The site on this target, a DUF2147 domain-containing protein from Gammaproteobacteria, poses a mixed chemical problem. A binder has to cover a run of tryptophan, methionine and phenylalanine side chains while accommodating nearby lysines, carboxylates and backbone groups, which need polar partners if they are shut away from water.

Target sequence: MKMPLISTSLSVLCGLLLLTTAQAADPHSPVGQWKTIDDKSGKPKSIVQITEDNGILTGKIVELLEGAAEKTCSKCEGNLQDKPLVGMRILWDLKKDGDEWIDGKIFNPADGGTYTSKAKLSSNGKTLEVTGKWMFFSKQQQWQRVN

The starting binder is an antibody Fv: VH: EVQLQESGPSLVKPSQTLSLTCSVTGDSVTSGIWSWIRKFPGNKLEYMGYILYDGETNYHPSLKSRISITRDTSKNQYYLQLNSVTTEDTATYYCASVRKPVWGAGTTVTVSS VL: DIVLTQSPATLSVTPGDSVSLSCRASQSVDDDLHWYQQKSHESPRLLIKYASTRLSGIPSRFSGSGSGTDFTLSINSVETEDFGMYFCQQSQTSSATFGGGTKLEIK

A model of the two together, with the target as the first chain:
């Protein structure tokens, strides 16, 4: 009798399919994967995975690309010193406020600095404007949604 | 713990270049954001520009044609150069760490014949 | 450039008074507005960042409020060491600007 094993396998596949389609289908959410660009070279630097838990966004580097200057964090302090950039949390605590996500933090491994962050999604959902701020310093990046 | 100290001339003649040094202790100029601000007679403050950890600079648009901010990482210093000064550049000049934040004590520069 | 207008230019008070200093921006700066104190012969000291966040070591009698274009620095029960200049500064753009200042003086 092989029929019970087939039923359990179908339930698992159904759950996995729902997770993948839900993330890809929401142009109004920053959840998903985003390509970042190195400002100096103009080349793709990393893929950042944004996830949501209880309305709060977190972003982690999941892949380094051609424009990445380092694979580890030479400028990090404490327990993050020289740790791999892949898997590192660089965006957190973003909370939805209208059509923006605000009051978050972004970590820049290149200088070891944490900045106050906000994010704004383009109307078509394909571009995420990520801003890091500290006093009279402000820098914006345009992240591109991965397909 | 982080300290910044400005140094340079107190008197500069019109049309010359004003050059100031900021010496940093307790932190590295290769980490963070380092700025110059000036205060005119009459208490008007003006942001001049900054230099990032990687050497990238940002300048106030009104100064962009005559300002340069540079650094020497081996000396842990960063510099202000302001070309073609006039008497209207007479001010107290401050260097400041943006993220800490910490300001130097300031140095007064008079531009006069 | 974003113009910051501080009022009043001078505020004369007796120690123990509570006061409010105004900063108005020519266009919205969201919460990217900061307050500095500069006493005579001292460098500026950051009191409040992002409209309302007091820095560590700043007395609780200082507080900030506002967003967009209208901002207030409040000092509850002014002390003798509080006299000096107060500046607002915006960081909404990379071309940061300062207000003209309010002088807080005795009497």
């Amino acid at each position: 009798m092989k029929m019970p094993l087939i039923s359990t396998s179908l339930s698992v596949l159904c759950g996995l399919l729902l997770l993948t389609t839900a993330q890809a289908a929401d142009p109004h959410s920053p959840v998903g994967q985003w390509k970042t660009i190195d400002d100096k070279s103009g080349k793709p630097k990393s893929i950042v995975q944004i996830t949501e838990d209880n309305g709060i966004l977190t972003g982690k580097i999941v892949e380094l690309l051609e424009g990445a200057a380092e694979k580890t964090c030479s400028k990090c302090e404490g327990n993050l010193q020289d740790k791999p950039l892949v898997g590192m949390r660089i965006l957190w605590d973003l909370k939805k406020d209208g059509d923006e996500w605000i009051d978050g933090k972004i970590f820049n491994p290149a200088d070891g600095g944490t900045y106050t962050s906000k994010a704004k999604l383009s109307s078509n959902g394909k571009t995420l404007e990520v801003t890091g701020k500290w006093m009279f310093f402000s820098k914006q990046q345009q992240w591109q949604r991965v397909n | 713990e982080v300290q910044l100290q400005e140094s340079g001339p107190s008197l500069v003649k019109p049309s010359q270049t004003l050059s100031l040094t900021c010496s940093v202790t307790g932190d590295s100029v290769t980490s963070g954001i380092w700025s110059w601000i000036r205060k005119f007679p009459g208490n008007k403050l003006e942001y001049m520009g900054y230099i990032l950890y990687d050497g990238e600079t940002n300048y106030h648009p009104s100064l962009k044609s005559r300002i340069s901010i540079t650094r020497d990482t081996s000396k842990n210093q960063y510099y202000l150069q302001l070309n073609s000064v006039t008497t209207e550049d007479t001010a107290t000049y401050y260097c400041a760490s943006v993220r800490k934040p910490v300001w130097g004590a300031g140095t007064t520069v008079t531009v006069s014949s | 450039d974003i113009v910051l207008t501080q009022s009043p230019a001078t505020l004369s008070v007796t120690p123990g008074d509570s006061v409010s200093l105004s900063c108005r921006a020519s266009q919205s700066v969201d919460d990217d507005l900061h307050w500095y104190q500069q006493k005579s012969h001292e460098s500026p000291r950051l009191l409040i960042k992002y409209a309302s966040t007091r820095l560590s070591g700043i007395p609780s009698r200082f507080s900030g409020s506002g967003s967009g274009t209208d901002f207030t620095l409040s000092i509850n029960s002014v002390e003798t060491e509080d006299f000096g200049m107060y500046f607002c500064q915006q960081s909404q753009t990379s071309s940061a600007t300062f207000g003209g200042g309010t002088k807080l003086e005795i009497k």

Numbering is sequential along each chain and follows no antibody scheme. Binder residues are marked heavy or light, and all others belong to the target. Every structure and binding effect here is a computed prediction, not a measurement.

At the start, heavy Ser35, Tyr47 and Val98 and light Ser91 and Ala96 surround target Phe136, while heavy Ile33, Tyr50 and Leu52 meet target Phe137. Each design is made from, and compared with, the baseline, meaning the best design so far.

## Design 1: light Y50W

When light Y50W is introduced, the predicted complex is about as tight as before. The CDR-L2 tyrosine hydrogen-bonds to the backbone of target Lys133 and Met135. Tryptophan instead lies against Lys105, Thr114, Tyr115 and Trp134 and hydrogen-bonds to Thr116. The wider contact may only repay the lost backbone bonds, and tyrosine stays.

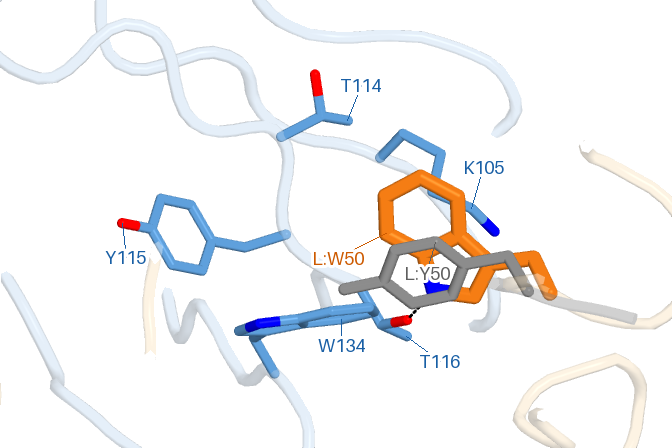
Light Y50W, with the old binder laid onto the new pose, shows the old side chain in gray, the new in orange, and target Lys105, Thr114, Tyr115, Thr116 and Trp134 in blue. Only one of the repeated predictions is pictured each time, with dashes for its possible hydrogen bonds; the discussion ignores those that don't recur across predictions.

## Design 2: heavy V98L + R99Q

What is modeled here is heavy V98L + R99Q, and it appears to impair binding. In the baseline CDR-H3, the valine contacts target Trp134 and Phe136, while the arginine lies along Gly113, Tyr115 and Trp134 and bonds to the Thr114 backbone. The variant cannot be placed reliably on the target, so its contacts are unknown. Neither change can be blamed alone, and both are dropped.

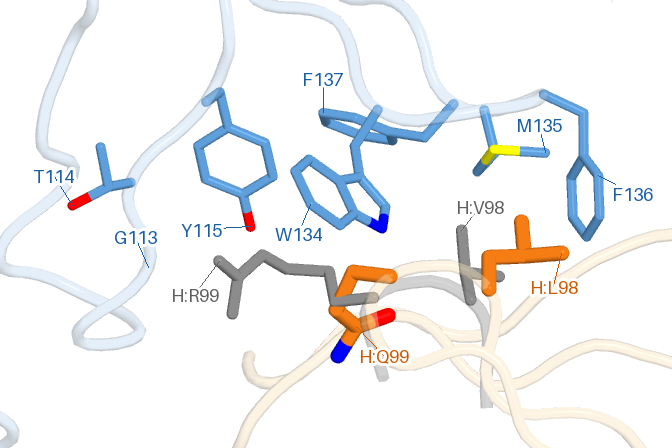
Heavy V98L + R99Q is laid onto the earlier design's pose, beside target Gly113 to Tyr115 and Trp134 to Phe137.

## Design 3: light S91T

Light S91T is predicted to leave the binder holding the target more tightly. Like serine, threonine at this CDR-L3 position hydrogen-bonds to the backbone of target Met135 and touches Met135 and Phe136. Its extra methyl may improve the fit while preserving the hydroxyl. Elsewhere, heavy Asp54 gains a salt bridge to target Lys139, and light Asp31 no longer sits near the like-charged target Asp103, so the benefit need not be local. The change enters the baseline.

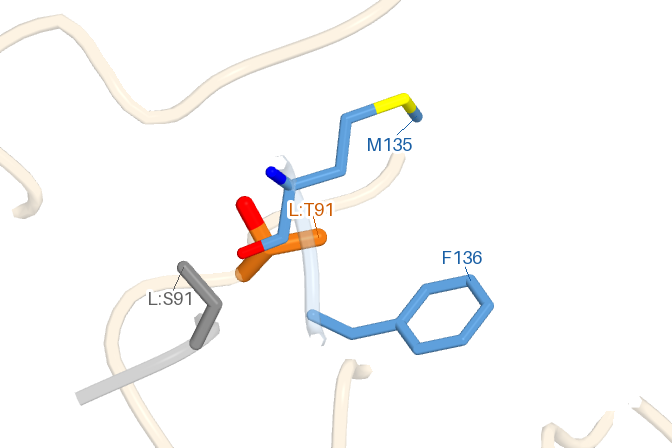
Light S91T is shown with target Met135 and Phe136.

## Design 4: heavy S31R + L52Y

Variant heavy S31R + L52Y gives a predicted affinity gain. In CDR-H1, a serine that only grazes target Lys75 and Asp111 becomes an arginine long enough to form a salt bridge with Glu77. In CDR-H2, tyrosine keeps the leucine's contact with Phe137, reaches Lys139, and hydrogen-bonds to Asp111 and Tyr115. Each seems suited to the polar border of the hydrophobic patch, but their shares cannot be separated. Both are carried forward.

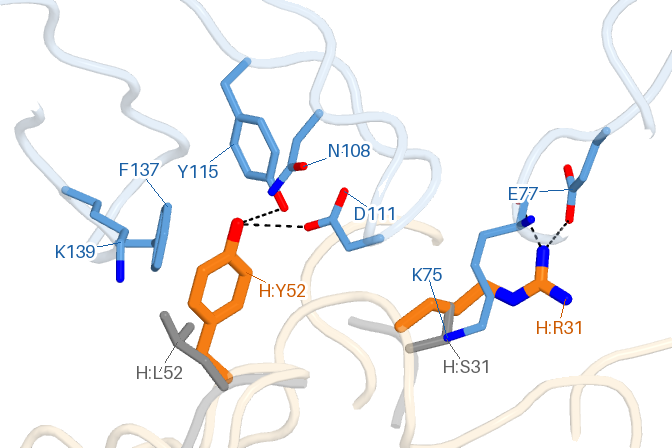
Heavy S31R + L52Y is shown with target residues including Lys75, Glu77, Asp111, Tyr115 and Phe137.

## Design 5: heavy R99N + light S94T

When heavy R99N + light S94T is introduced, modeled binding is essentially no different. The arginine's bond to the target Thr114 backbone and its packing against Tyr115 and Trp134 give way to an asparagine hydrogen bond with Tyr115. Heavy Tyr52 loses its own bond to that residue, while heavy Gly32 gains a backbone bond with target Asp111, so the exchanges may cancel. Light position 94 has no lasting contact in either form. Neither change is kept.

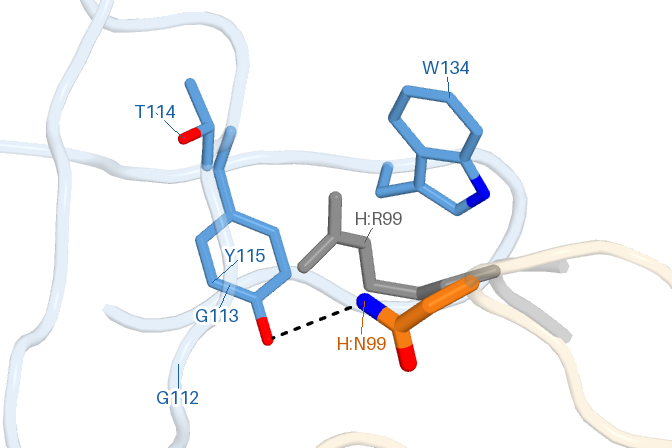
Heavy R99N is shown with target Gly112 to Tyr115 and Trp134.

## Design 6: heavy Y50V

The model in this case carries heavy Y50V, which appears to impair binding severely. The CDR-H2 tyrosine spans target Phe136 and Phe137, whereas valine reaches only Phe137. Heavy Tyr52 also loses its hydrogen bonds to target Asp111 and Tyr115. The large ring plausibly both covers the phenylalanines and supports its neighbor's position. The baseline stands.

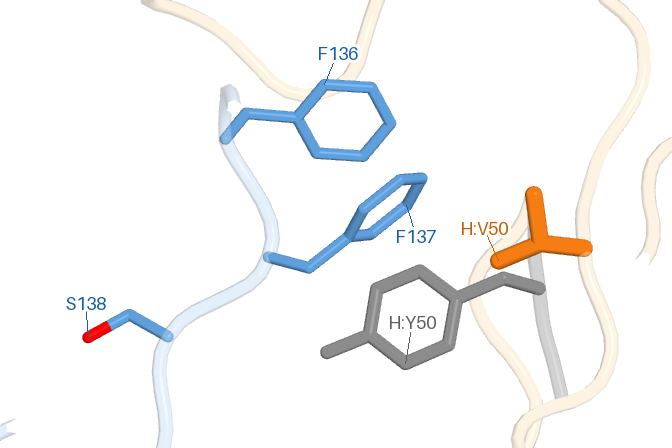
Heavy Y50V is shown with target Phe136, Phe137 and Ser138.

## Design 7: heavy R99N

On its own, heavy R99N is expected to leave the binder attached about as tightly. Asparagine only brushes target Tyr115 and Trp134, and the arginine's bond to Thr114 is gone. New packing of heavy Ile33 on target Tyr115 and light Lys49 on target Trp134 may compensate. The arginine looks replaceable in this background, although it stays in the baseline.

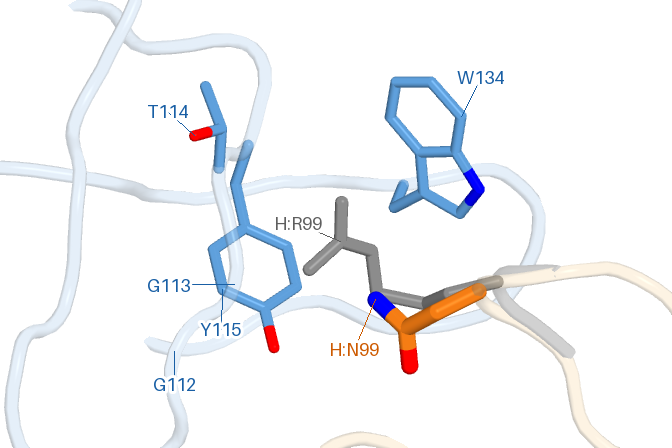
Heavy R99N appears beside target Gly112, Gly113, Thr114, Tyr115 and Trp134.

## Design 8: light Q92E

Variant light Q92E comes out at predicted affinity parity. Neither glutamine nor glutamate at this CDR-L3 position engages the target consistently, so the added charge presumably has little to attract or repel. The change is set aside.

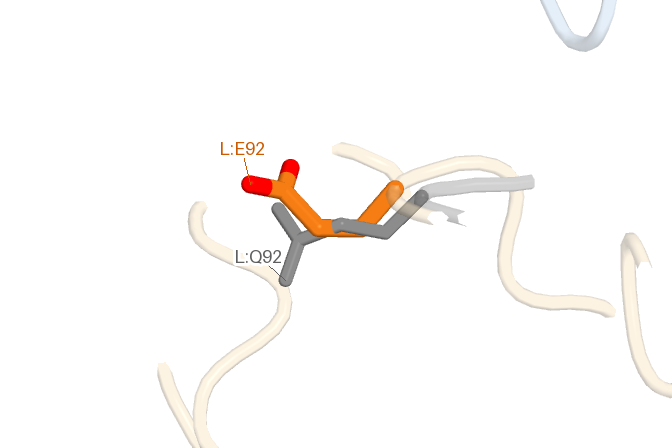
Light Q92E is shown with no target residue near enough to draw.

## Design 9: heavy P101L

When heavy P101L is introduced, the computed complex is tighter. Proline at this CDR-H3 position makes no sustained contact, but leucine rests against target Trp134 and Met135, nonpolar partners that suit its branched hydrocarbon. Heavy Val98 also gains contact with target Met135 and bonds through its own backbone to Trp134. Added hydrophobic burial, perhaps helped by freeing the loop from proline's constraint, seems to outweigh losses such as the salt bridge from heavy Asp54 to target Lys139. The change joins the baseline.

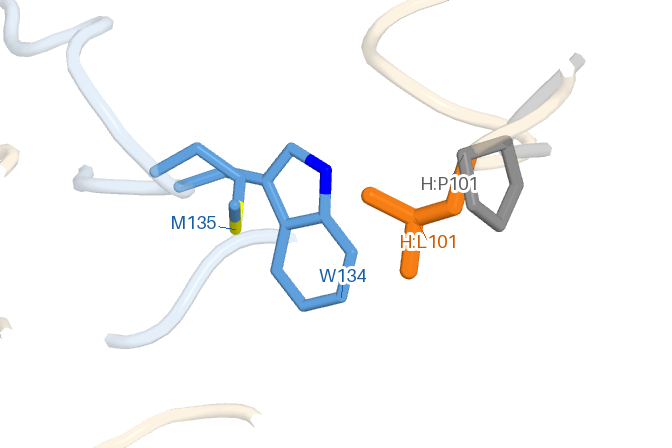
Heavy P101L is shown with target Trp134 and Met135.

## Design 10: light T91Y

What is modeled next is light T91Y, and it appears to weaken binding. In the current baseline, threonine contacts target Met135 and Phe136, and its backbone bonds to Lys133. Tyrosine gives up that bond, stretches along Met135 to Ser138, and bonds to the backbone of Phe136 and Ser138. These broader contacts do not explain the loss, though the ring may be too bulky to fit without strain. Threonine stays.

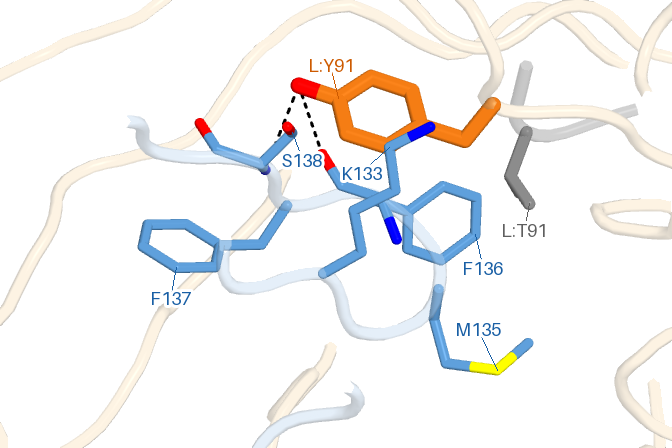
Light T91Y is shown with target Lys133 and Met135 to Ser138.

## Design 11: light T93A

Light T93A probably leaves the modeled binder holding on just as tightly. Threonine and alanine alike only skim target Phe136, which suggests that the threonine's hydroxyl and methyl contribute little here. The baseline is unchanged.

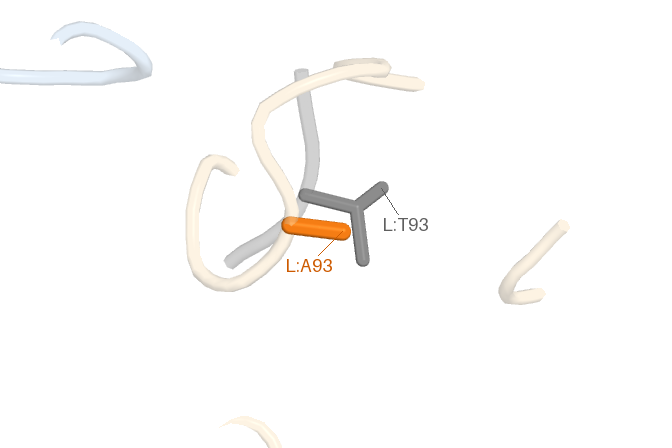
Light T93A is shown without target residues, as none lies close enough.

## Design 12: light D32Y

For variant light D32Y, the prediction is roughly equal affinity. The CDR-L1 aspartate forms a salt bridge with target Lys133, and tyrosine leans against the same residue. Lysine offers both a charged tip and a hydrocarbon stem, so one kind of contact may substitute for the other. Aspartate is retained.

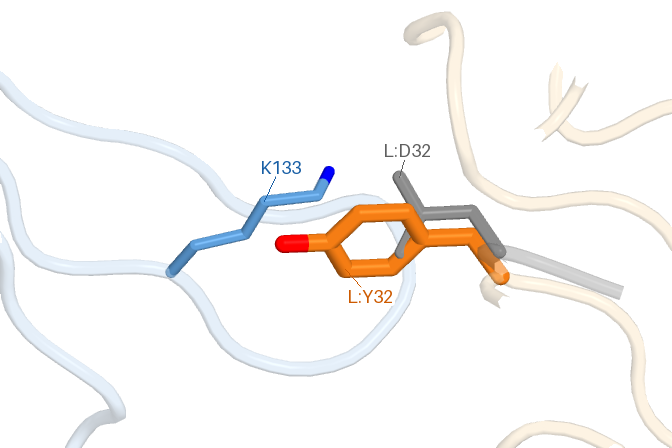
Light D32Y is shown with target Lys133.

## Design 13: heavy R31N + G32R

When heavy R31N + G32R is introduced, the predicted complex is much weaker. Asparagine still hydrogen-bonds to target Lys75 but loses the salt bridge with Glu77. The glycine's backbone-to-backbone bond with Asp111 also disappears, and the new arginine makes only glancing contact with Glu77 and Asp111 to Gly113. Moving the charge one position along apparently fails to replace it, and the loop may need glycine to approach closely. The two effects are not separable, and neither change is kept.

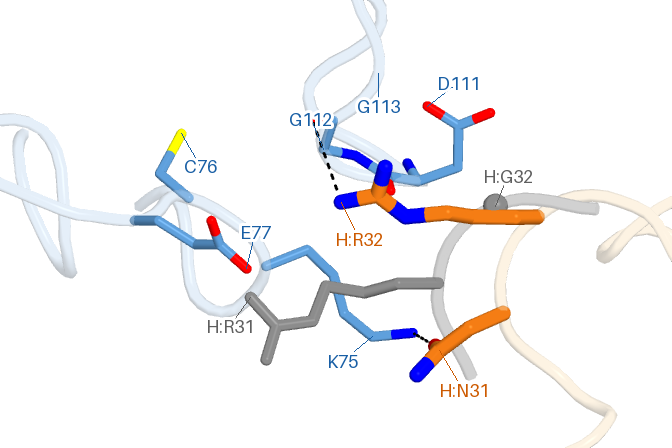
Heavy R31N + G32R is shown with target Lys75 to Glu77 and Asp111 to Gly113.

## Design 14: heavy S35N

The change modeled here is heavy S35N, and it appears to impair binding greatly. Serine hardly reaches target Phe136, while asparagine presses against it. Despite some gains elsewhere, heavy Val98 loses its backbone bond to target Trp134, and heavy Leu101 loses target Met135. A larger polar group beside the phenyl ring may be costly to bury and may disturb CDR-H3 packing. Serine stays.

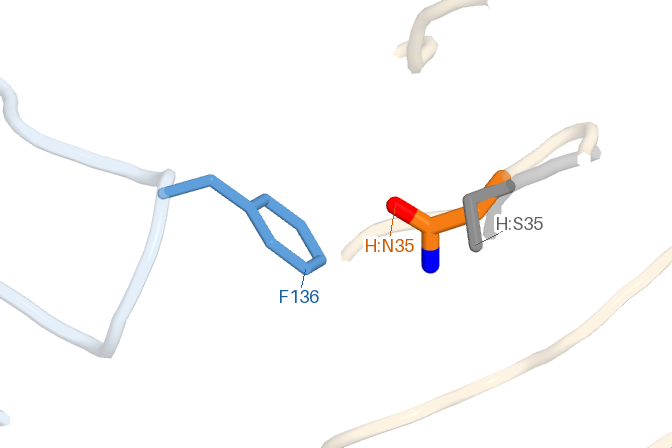
Heavy S35N is shown with target Phe136.

## Design 15: heavy Y52R

Heavy Y52R is expected to leave the binder holding the target less tightly. Tyrosine hydrogen-bonds to target Asp111 and lies against Asp111, Phe137 and Lys139. Arginine keeps only Phe137 and forms no salt bridge with Asp111. The bridges from heavy Arg31 to target Glu77 and heavy Glu56 to target Lys139 also go. A rigid ring with a hydroxyl seems to suit this spot better than a flexible cation, and the change is dropped.

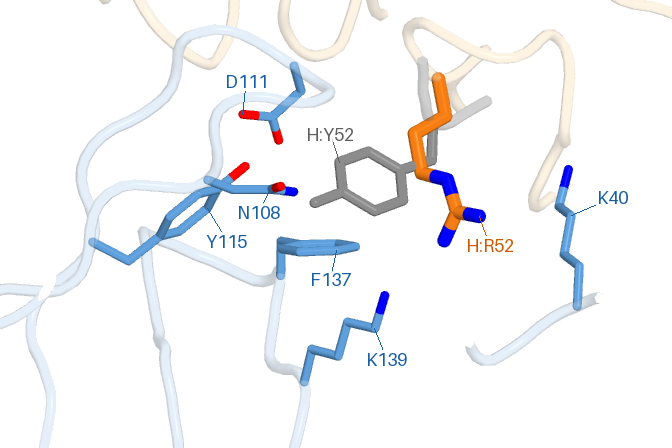
Heavy Y52R is shown with target Lys40, Asn108, Asp111, Tyr115, Phe137 and Lys139.

## Design 16: heavy Y50W + light Q89V

Variant heavy Y50W + light Q89V yields predicted affinity parity. Tryptophan keeps the tyrosine's contact with target Phe137 and trades packing on Phe136 for a bond to its backbone. Valine, replacing a glutamine that scarcely meets Met135, now touches Phe136. Another large aromatic thus seems tolerable at heavy position 50, although the valine could be masking a cost. The pair is not adopted.

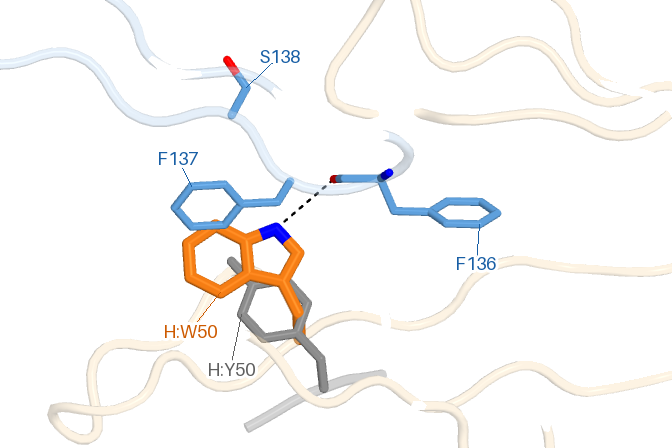
Heavy Y50W is shown with target Phe136, Phe137 and Ser138.

## Design 17: heavy Y50N

When heavy Y50N is introduced, the computed complex is far weaker. Asparagine retains contact with target Phe136 but loses Phe137, and heavy Tyr52 disengages from target Asp111 and Lys139. As with valine, a smaller side chain covers only part of the phenylalanine pair and its neighbor loses polar contacts, which points to a need for aromatic bulk. Tyrosine stays.

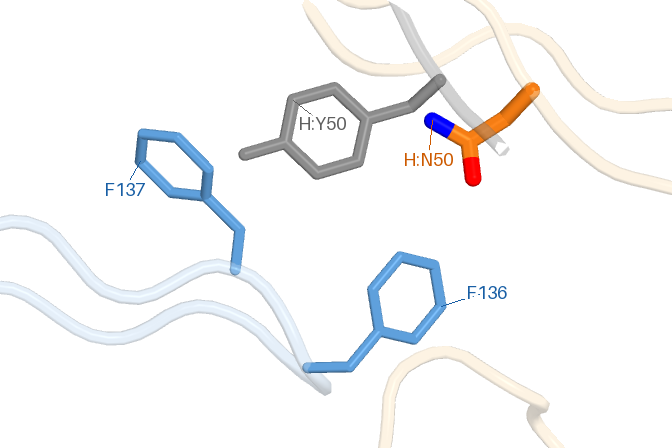
Heavy Y50N is shown with target Phe136 and Phe137.

## The resulting binder

The best design overall carries light S91T and heavy S31R + L52Y + P101L. It is predicted to bind far better than the start, and its interface is modeled with confidence.

Final sequence: VH: EVQLQESGPSLVKPSQTLSLTCSVTGDSVTRGIWSWIRKFPGNKLEYMGYIYYDGETNYHPSLKSRISITRDTSKNQYYLQLNSVTTEDTATYYCASVRKLVWGAGTTVTVSS VL: DIVLTQSPATLSVTPGDSVSLSCRASQSVDDDLHWYQQKSHESPRLLIKYASTRLSGIPSRFSGSGSGTDFTLSINSVETEDFGMYFCQQTQTSSATFGGGTKLEIK

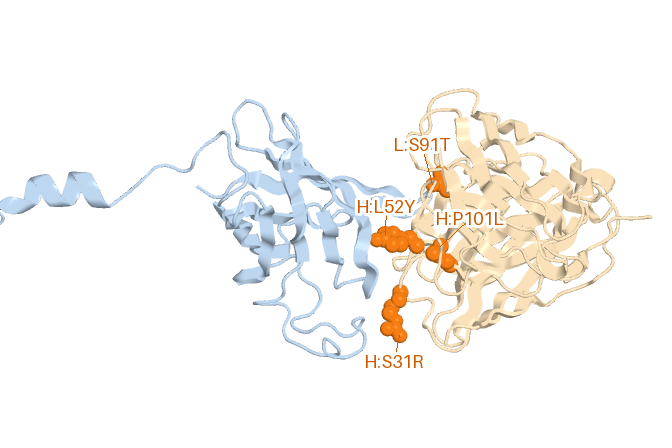
The whole final complex shows the target in pale blue and the binder in pale orange, with side chains that differ from the start as orange spheres.

## What the target wants

The predictions favor a close, largely nonpolar fit around target Trp134 to Phe137. Heavy Tyr50 supplies a large aromatic across the phenylalanines, and heavy Val98 and Leu101 provide aliphatic packing against target Trp134 to Phe136. Beside Phe136, compact hydroxyl side chains do best among those tried: serine at heavy 35 and threonine at light 91.

At the polar border, they favor arginine at heavy 31 to reach target Glu77, together with glycine at heavy 32 and tyrosine at heavy 52 to hydrogen-bond with target Asp111. The evidence for heavy 31 and 32 comes only from paired changes. Heavy 99 and light 32, 50, 92, 93 and 94 accept the substitutions tried without clear benefit.

The models argue against shrinking heavy 50, putting arginine at heavy 52, shifting the arginine from heavy 31 to 32, or combining heavy V98L + R99Q. They also disfavor asparagine at heavy 35 and tyrosine at light 91, where a larger side chain touches more of the target yet lowers predicted affinity.